# Mutations in an antibody Fv directed at a YtxH domain-containing protein

The target is a YtxH domain-containing protein from Candidatus Magasanikbacteria.

Target sequence: MGKFNKGVVLGGVLGAALVWLNTTTKGKEYRSKLVDHAAEVYERVKQEVQESGAMEKMNRNKYVALVKKTVDKYAIENDMAQNVKNMLVRLLSSQWTTFKKEIKK

Starting Fv, numbered sequentially along each chain: VH: EVQLQQSGPELVKPGASVKISCKASGYFFTSNNINWVKQSHGKSLEWIGDIDLDSGGTSYNQKFKARATLTVDKSSSTAYMELRSLTSEDSAVYYCVKRASSPYVRFLLRVWGTGTTVTVSS VL: DIVMTQSPASLAVSLGQRATISCRASKSLSYEGTNYLHWYQQKPGQPPKLLIYLASTLLSGVPVRFSGSGSGTDFTLNIHPVEEEDVATYYCQHGLERPVTFGSGTKLEIK

Computed backbone of the complex, before any changes:
């Protein structure tokens, strides 16, 4: 199984939040937990595509739609606020190229 | 994960007041809203009210409004419920409950505290 | 206040059989296509635990033998097959508006 690109996920976090995330103990813990959640959602999306047999028909738009659906459920189950949900959708939607390469192998 | 740790059991006399605490921890990604629920032994659950931990804004079930007061200490992330003029009918387990952060699910009581048993005896 | 009527009050079911629990609301719980009805399981000495939210959505980690159905005012929780660990009291709860109200509970036992 290919690995979720945690470095690219962090690249989507804006300016002042990046400073806090990298310089404070609380910020580093927040960053680590956010990346772990993003990785879990990514694996759920990959598993859904593999189990449904949709790999050959997958395109960016279908991937983003599946990400949004998966994040919606995940955020409710993990009691995430809307801004965190939106961040996960943005970060995971940017992973299409990585995802495409992994499911085409 | 969000965890809600409540204060220990209370044994009180009729006419007295009780104040129950609820300390929230582990909430990196969640909103700050605490609900309170009463459960009498062998009876259904009753919603008492809620409080926004950031603003201090409250809403009360009319049944409890005259005797219940919800407060918050922002510095310690601790919610409190005070119930006054206790009778034997107030003997129950009281829960603090974190409502789900998503507005899509509205009033989903998602994360339950450990519970505080209050016994009112003469 | 929305009145939640839950039945039966108690239910004895053999292992491996189906348990069916009914919940009826005095007002439709549907708003913009979403049914604001939640199901909880409570074992003695523990707080309630969420099983199903929005009528039919199973919380991750809850066994698939639990299912919820219904809309508007009439809702059902099904447990099939019933296992020993399912001995508990089950509650429905509407989440449409304040005040939030609950059904009176259904105690499930193994006979």
């Amino acid at each position: 199984m290919g690995k979720f690109n945690k470095g690219v996920v962090l690249g989507g976090v804006l300016g002042a939040a990046l400073v806090w995330l990298n310089t404070t103990t609380k910020g580093k813990e927040y960053r680590s937990k956010l990346v772990d959640h993003a990785a879990e959602v990514y694996e759920r999306v990959k598993q859904e595509v593999q189990e449904s047999g949709a790999m050959e028909k997958m395109n960016r738009n279908k991937y983003v739609a599946l990400v949004k659906k998966t994040v919606d459920k995940y955020a409710i189950e993990n009691d995430m606020a809307q801004n965190v949900k939106n961040m996960l959708v943005r970060l995971l939607s940017s992973q299409w190229t990585t995802f495409k390469k992994e499911i085409k192998k | 994960e969000v965890q809600l740790q409540q204060s220990g059991p209370e044994l009180v006399k009729p006419g007295a007041s009780v104040k129950i605490s609820c300390k929230a921890s582990g909430y990196f990604f969640t909103s700050n809203n605490i609900n309170w629920v009463k459960q009498s032994h062998g009876k259904s659950l009753e919603w008492i009210g809620d409080i926004d931990l950031d603003s201090g804004g409250t809403s009360y079930n009319q049944k409890f409004k005259a005797r219940a007061t919800l407060t918050v200490d922002k510095s310690s992330s601790t919610a409190y419920m005070e119930l006054r003029s206790l009778t034997s009918e107030d003997s129950a387990v009281y829960y603090c409950v974190k409502r789900a952060s998503s507005p899509y699910v509205r009033f989903l009581l998602r994360v339950w505290g450990t519970g505080t048993t209050v016994t009112v005896s003469s | 206040d929305i009145v939640m009527t839950q039945s039966p009050a108690s239910l004895a079911v053999s292992l491996g059989q189906r348990a069916t629990i009914s919940c009826r609301a005095s007002k439709s719980l549907s708003y913009e296509g979403t049914n604001y009805l939640h199901w909880y399981q409570q074992k003695p000495g523990q707080p309630p635990k969420l099983l199903i939210y929005l009528a039919s959505t199973l919380l991750s980690g809850v066994p698939v033998r639990f299912s919820g159905s219904g809309s508007g005012t009439d809702f059902t929780l099904n447990i099939h097959p019933v296992e020993e660990e399912d001995v508990a009291t089950y509650y429905c709860q509407h989440g449409l508006e304040r005040p939030v109200t609950f059904g009176s509970g259904t105690k499930l036992e193994i006979k």

Every structure and outcome here is a computed prediction, and none is a laboratory measurement.

Trial 1. VH Ser101→Tyr alters a CDR-H3 serine that hydrogen-bonds to target Asp79 through both backbone and side chain and rests against target Ala81. Here the mutation lowers predicted binding and is dropped. The variant cannot be placed reliably on the target, but a plausible reason is that a bulky ring cannot fit where a small hydroxyl group met Asp79.

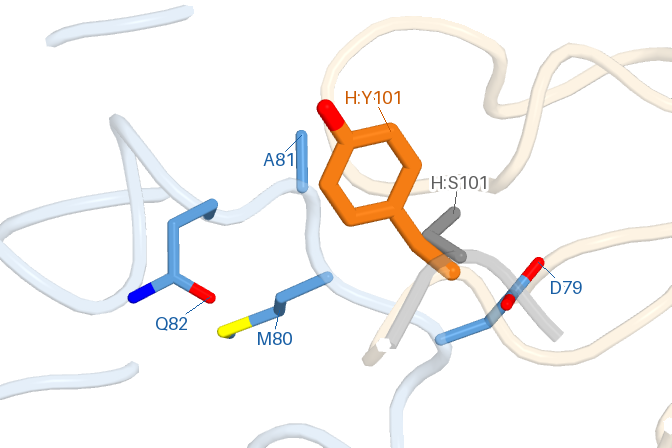
VH Ser101→Tyr beside target Asp79, Met80, Ala81 and Gln82, with the old side chain gray, the new one orange and target residues blue. Here and below, any dashes link polar atoms that lie close in one sampled model; the text follows the consensus of the predictions, so the two can differ.

Trial 2. VL Leu59→Phe enlarges a CDR-L2 residue that only grazes target Glu77. In the model, the mutation renders the binder stickier toward the target, and the variant becomes the best design so far. The phenylalanine makes no lasting contact with the target, so the contacts leave the gain unexplained.

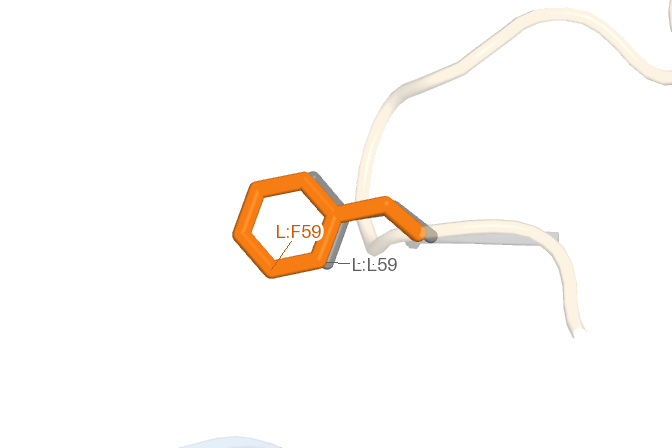
VL Leu59→Phe, with the old binder laid onto the new pose and no target residue near enough to draw.

Trial 3. VH Ser31→Gln in CDR-H1 is paired with VH Ser102→Phe in CDR-H3. The first serine lightly touches target Ala81, the second target Ile76 and Met80. Carrying both mutations, the binder forms a predicted interaction far weaker than that of the best design so far, and both are discarded. No dependable pose emerges. Either larger side chain might crowd the interface, but their effects cannot be separated.

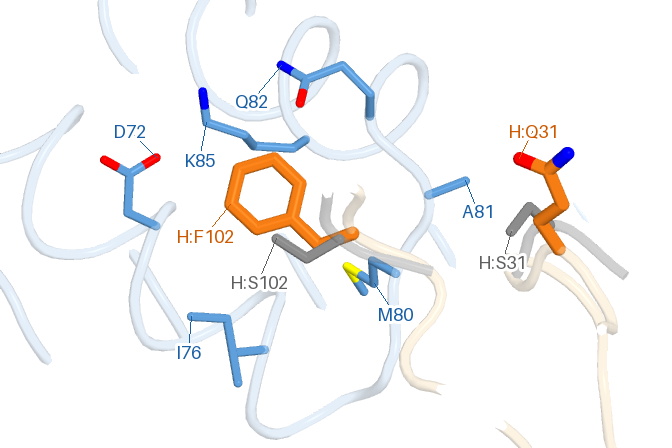
VH Ser31→Gln and VH Ser102→Phe with target Asp72, Ile76, Met80, Ala81, Gln82 and Lys85.

Trial 4. VL Val100→Ala trims a CDR-L3 residue that has no regular contact with the target. Here the mutation raises predicted binding and is carried forward alongside VL Phe59. The alanine also stays clear of the target, so any benefit is presumably indirect.

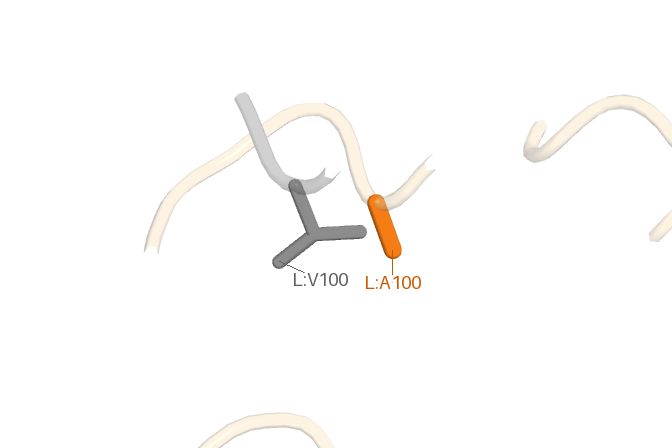
VL Val100→Ala, with no target residue near enough to draw.

Trial 5. VH Thr30→Asn changes a CDR-H1 residue that lies against target Asp79 and hydrogen-bonds to its backbone and side chain. The mutation renders the modelled binder about as sticky as before, and threonine stays. Asparagine preserves the hydrogen bonds but not the close packing. Elsewhere, VH Ser101 meets target Met80 and VH Arg110 loses a salt bridge to Asp79. An amide can evidently stand in for the hydroxyl as a hydrogen-bond donor.

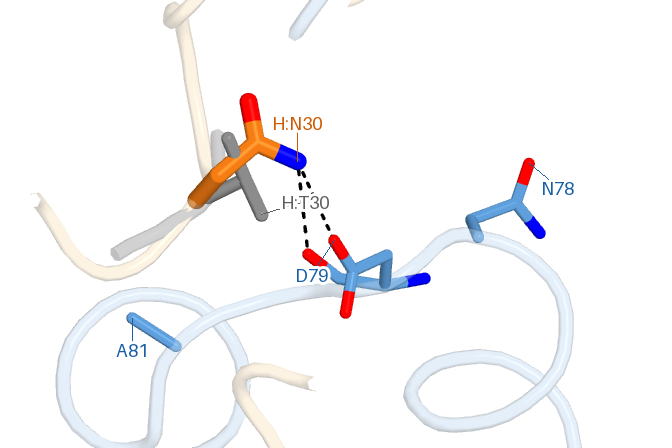
VH Thr30→Asn with target Asn78, Asp79 and Ala81.

Trial 6. VH Ser31→Pro replaces, this time alone, the CDR-H1 serine that skims target Ala81. Carrying this mutation, the binder is predicted to interact far more weakly than the best design so far, and the serine is retained. The variant has no trustworthy pose. Proline lacks a backbone NH and restricts the chain, which may distort the loop next to VH Thr30.

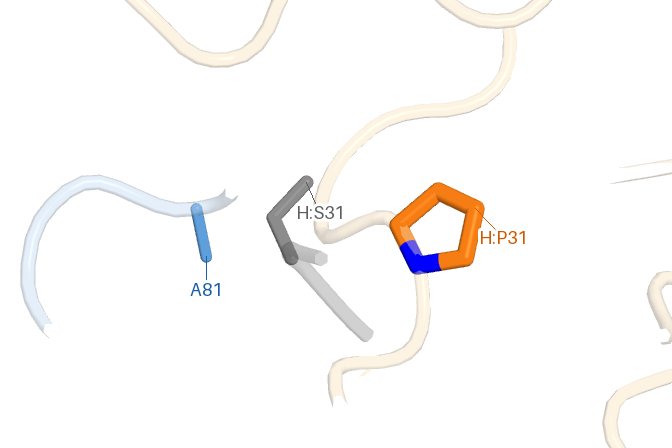
VH Ser31→Pro with target Ala81.

Trial 7. VH Arg110→Lys keeps the charge of a CDR-H3 residue that hydrogen-bonds to the backbone of target Ile76 and Glu77 and lies against target Asp79, forming a salt bridge. Here the mutation sharply lowers predicted binding and is rejected. The binder no longer settles into a credible pose. Positive charge alone seems insufficient: arginine's broad guanidinium group can reach several acceptors at once, in a geometry that lysine's compact amine cannot easily copy.

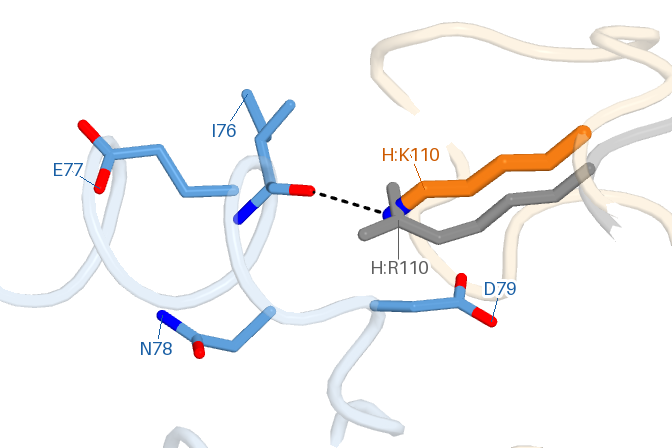
VH Arg110→Lys with target Ile76, Glu77, Asn78 and Asp79.

Trial 8. VH Phe29→Leu, VH Ser101→Lys and VH Ser102→Met are made together. In CDR-H1, Phe29 nestles among target Tyr30, Lys33, Leu34, His37 and Val84 and shares a backbone hydrogen bond with target Ala81. VH Ser101 hydrogen-bonds to target Asp79, and VH Ser102 brushes target Ile76. The mutations render the binder far less sticky in the prediction, and none is kept. The pose is uncertain. Enlarging VH Ser101 is a suspect, given trial 1, but the loss cannot be assigned to one change.

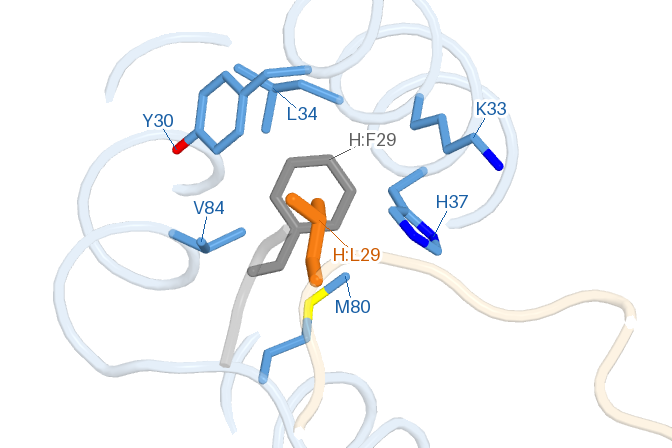
VH Phe29→Leu with target Tyr30, Lys33, Leu34, His37, Met80 and Val84.

Trial 9. VH Arg99→Lys shortens a CDR-H3 residue in marginal contact with target Asp79. Carrying this mutation, the binder forms a weaker computed interaction than the best design so far, so arginine remains. Lysine is just as peripheral. VH Ser101 gains contact with target Met80, but VH Thr30 loses its hydrogen bonds to Asp79, which suggests that the arginine helps to position the neighboring loops.

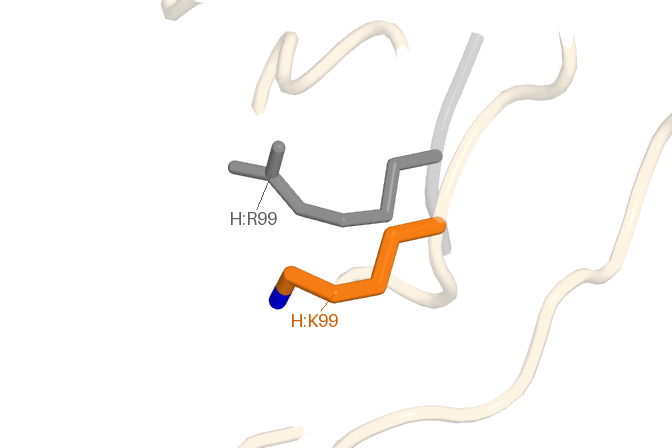
VH Arg99→Lys, with no target residue near enough to draw.

Trial 10. VH Phe28→Pro removes a CDR-H1 ring that lies along target Glu29, Tyr30 and Lys33, while VH Ala100→Val enlarges a CDR-H3 residue at the fringe of target Asp79. Here the pair lowers predicted binding and is set aside. The binder shifts, with the proline touching only target Tyr30, the valine reaching target Ile76 and VL Phe59 meeting target Glu77. VH Thr30 loses its hydrogen bonds to Asp79, and VH Ser101 its bond to that residue's backbone. The new packing apparently does not repay these losses.

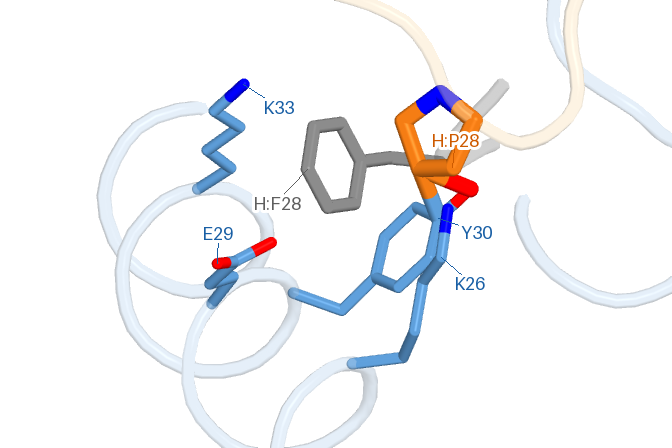
VH Phe28→Pro with target Lys26, Glu29, Tyr30 and Lys33.

Trial 11. VH Val105→His puts a polar ring at a CDR-H3 position in faint contact with target Ile76. The mutation renders the binder less sticky in the model and is not adopted. Histidine does press against Ile76, but VH Tyr104 loses its own contact there, and VH Thr30 gives up its hydrogen bonds to target Asp79. The ring may win its place at the expense of other contacts.

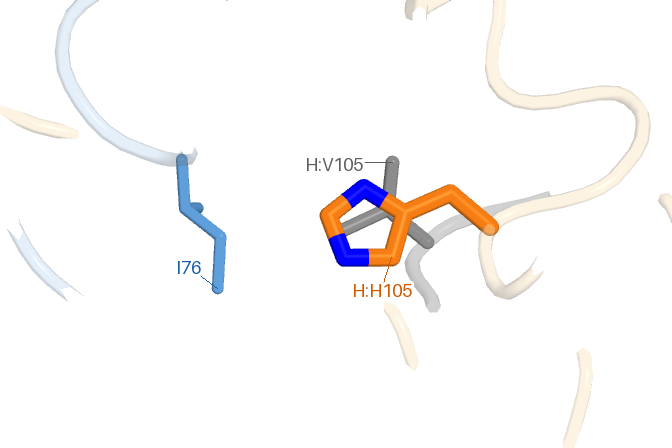
VH Val105→His with target Ile76.

Trial 12. VH Phe28→Pro returns with VH Ala100→Ile and VH Ser102→Tyr. The phenylalanine contacts target Glu29, Tyr30 and Lys33, the alanine grazes target Asp79, and the serine grazes target Ile76. Carrying these mutations, the binder forms a stronger predicted interaction than the best design so far and takes its place. In a shifted pose, VH Pro28 touches target Tyr30 and VH Ile100 leans on Asp79. VH Tyr102 lies among target Ala75, Ile76, Gln82 and Lys85 and hydrogen-bonds to the backbone of target Ala75 and Met80. VH Ser31 takes over hydrogen bonding to Asp79 from VH Ser101, and VH Tyr104 bonds to target Asp72.

Tyrosine offers both a packing surface and a hydroxyl, which the phenylalanine and methionine tried here lack. It is an attractive explanation, but the comparison with trial 10 does not isolate it, because VH position 100 also differs.

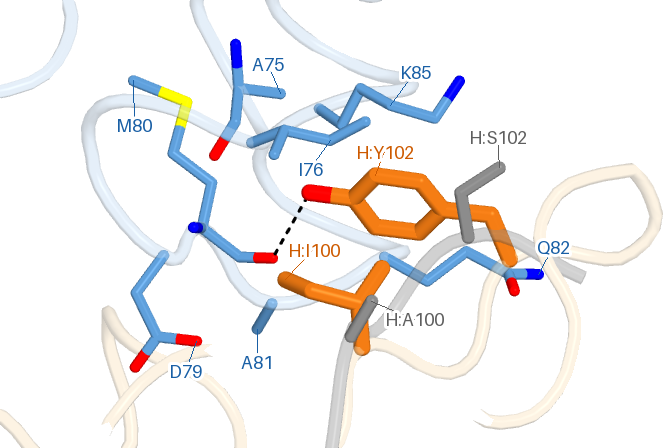
VH Ser102→Tyr and VH Ala100→Ile with target Ala75, Ile76, Asp79, Met80, Gln82 and Lys85, the old binder laid onto the new pose.

Trial 13. VL Tyr53→Phe removes the hydroxyl from a framework residue that rests on target Ile76. Here the mutation lowers predicted binding, and tyrosine is kept. The ring still meets Ile76, while VH Tyr104 loses its packing against target Lys85. The hydroxyl had no evident bond to the target, so the contacts explain little of its value.

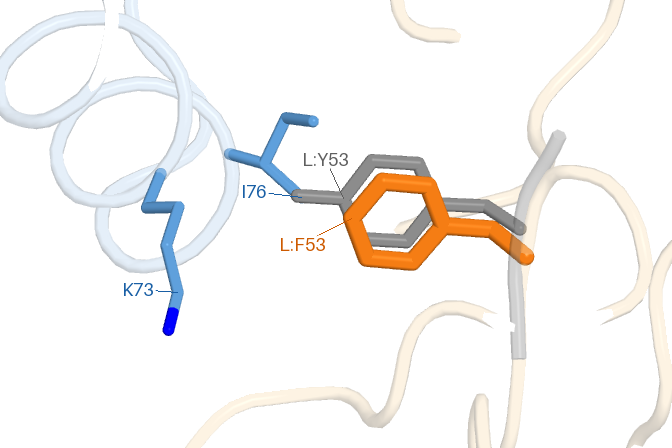
VL Tyr53→Phe with target Lys73 and Ile76.

Trial 14. VH Leu108→Val shortens a CDR-H3 side chain that also rests on target Ile76. The mutation is predicted to render the binder less sticky and is dropped. Valine has no stable target contact, and the pose moves. VH Ile100 slides from target Asp79 to Glu77, VH Ser101 regains hydrogen bonds to Asp79, VH Ser31 loses its backbone bond there, and VH Tyr102 leaves target Gln82. Leucine's reach and shape probably help to seat the loop on Ile76.

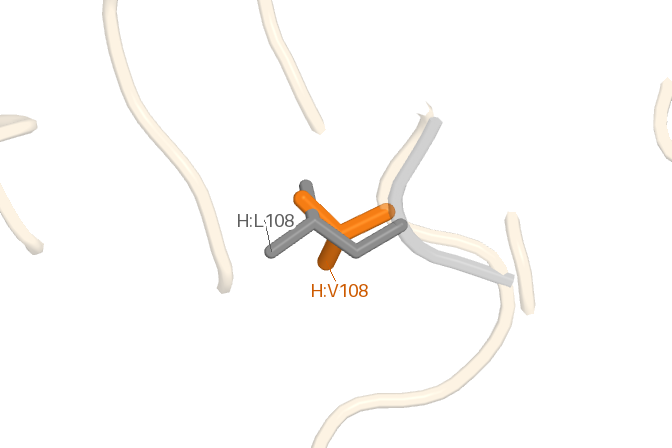
VH Leu108→Val, with the old binder laid onto the new pose and no target residue near enough to draw.

Trial 15. VH Phe29→Leu is now combined with VH Tyr104→Gly. The phenylalanine contacts target Tyr30, Lys33, His37 and Val84 and has a backbone bond to target Ala81. The CDR-H3 tyrosine touches and hydrogen-bonds to target Asp72 and Lys85. Carrying both mutations, the binder forms a stronger modelled interaction than the best design so far, and both are carried forward. Leucine keeps all of those contacts except His37, glycine makes no persistent contact, and VH Ile100 leaves target Asp79. These losses do not explain a gain. Leucine might fit more comfortably, or glycine might relax the loop, but neither is tested alone.

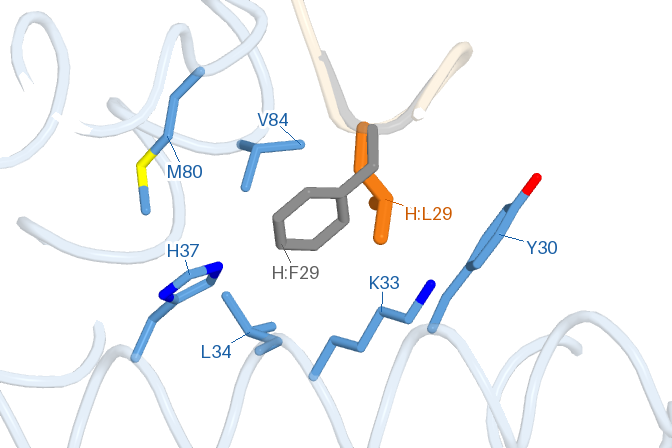
VH Phe29→Leu with target Tyr30, Lys33, Leu34, His37, Met80 and Val84.

Trial 16. VH Asn32→Pro changes a CDR-H1 residue that stands off the target, and VH Ser101→Leu replaces a serine that now just brushes target Gln82. Here the pair lowers predicted binding and is discarded. The proline remains out of contact, but the pose shifts. The backbones of VH Leu101 and VH Tyr102 bond to target Asp79, and Tyr102 also bonds to target Lys85. Meanwhile VH Pro28 leaves target Tyr30, and VH Leu29 and VH Ser31 lose their backbone bonds to target Ala81 and Asp79. The loosening of CDR-H1 seems to outweigh what CDR-H3 gains.

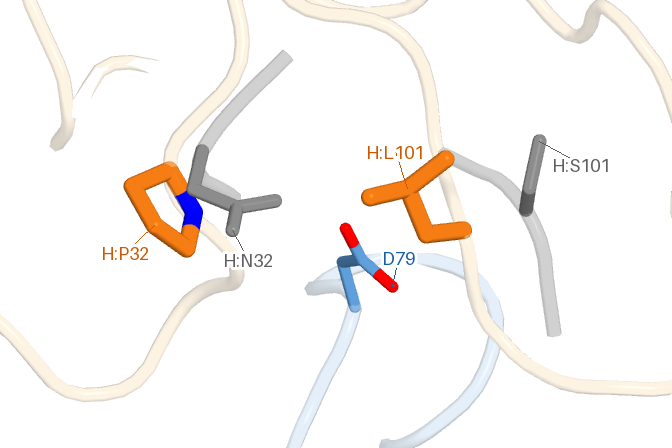
VH Ser101→Leu and VH Asn32→Pro with target Asp79, the old binder laid onto the new pose.

Trial 17. VH Ser101→Arg and VH Leu108→Met replace the serine near target Gln82 and the leucine against target Ile76. Together they render the binder less sticky in the prediction, and neither is kept. The arginine bonds to target Asp79 through its backbone, without a salt bridge, and the methionine only skims target Glu77. The pose shifts, bringing VH Ile100 and VH Tyr102 onto Asp79 and costing the same CDR-H1 contacts as in trial 16. Both trials enlarge VH position 101, which hints at a shared cause without establishing one.

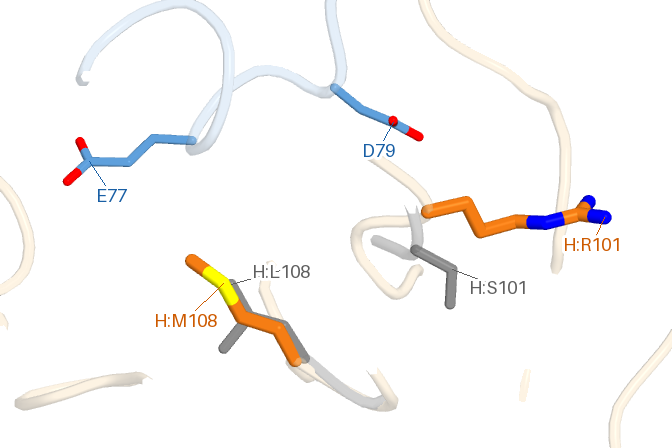
VH Ser101→Arg and VH Leu108→Met with target Glu77 and Asp79, the old binder laid onto the new pose.

Trial 18. VH Thr30→Ser removes a methyl group from a residue lying against target Asp79, and VL Tyr31→Asp adds a charge at a CDR-L1 position with no sustained target contact. Carrying the pair, the binder forms a weaker predicted interaction than the best design so far, which stands. The serine bonds to the backbone of Asp79, and the new aspartate stays off the target. As the pose shifts, VH Tyr27 meets target Lys33, but VH Pro28 leaves target Tyr30, and VH Leu29 trades target Tyr30 and Lys33 for Asn78. This displacement is the likely cost, though either mutation could cause it.

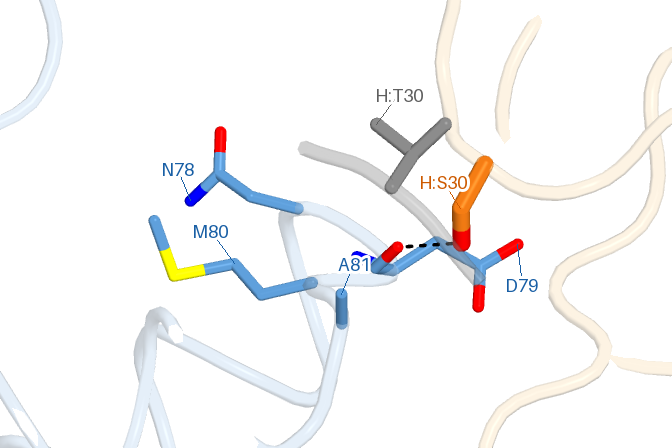
VH Thr30→Ser with target Asn78, Asp79, Met80 and Ala81.

The best design overall comes from trial 15. It carries VH Phe28→Pro, Phe29→Leu, Ala100→Ile, Ser102→Tyr and Tyr104→Gly, with VL Leu59→Phe and Val100→Ala. It is predicted to bind far better than the starting Fv, although confidence in its modelled interface is only moderate.

Final sequence: VH: EVQLQQSGPELVKPGASVKISCKASGYPLTSNNINWVKQSHGKSLEWIGDIDLDSGGTSYNQKFKARATLTVDKSSSTAYMELRSLTSEDSAVYYCVKRISYPGVRFLLRVWGTGTTVTVSS VL: DIVMTQSPASLAVSLGQRATISCRASKSLSYEGTNYLHWYQQKPGQPPKLLIYLASTLFSGVPVRFSGSGSGTDFTLNIHPVEEEDVATYYCQHGLERPATFGSGTKLEIK

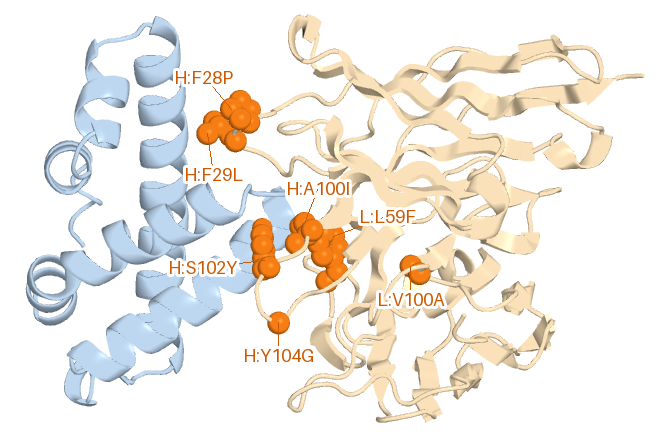
The whole final complex, with the target pale blue, the binder pale orange and side chains that differ from the start as orange spheres.

The predictions favor a binder that grips the loop at target Asp79 to Ala81 and covers the helical surface on either side. Asp79 calls for small hydrogen-bond donors and positive charge, supplied by VH Ser31 and VH Lys98, with VH Thr30 alongside. VH position 110 favors arginine, which also bonds to the backbone of target Ile76 and Glu77.

Target Ile76 suits nonpolar and aromatic neighbors: VH Ile100, Val105 and Leu108, and VL Tyr53 and Phe59. A tyrosine at VH position 102 adds both packing and hydrogen bonds to the target backbone. VH position 29 appears to need a hydrophobic side chain against target Tyr30, Lys33 and Val84, with its backbone bonded to target Ala81.

The predictions disfavor proline at VH position 31, lysine for VH Arg99 or Arg110, histidine for VH Val105, valine for VH Leu108 and phenylalanine for VL Tyr53. Every variant with a larger residue at VH position 101 also fares worse, though most carry other mutations. Above all, new contacts tend not to pay when they loosen the hold of CDR-H1 on the target.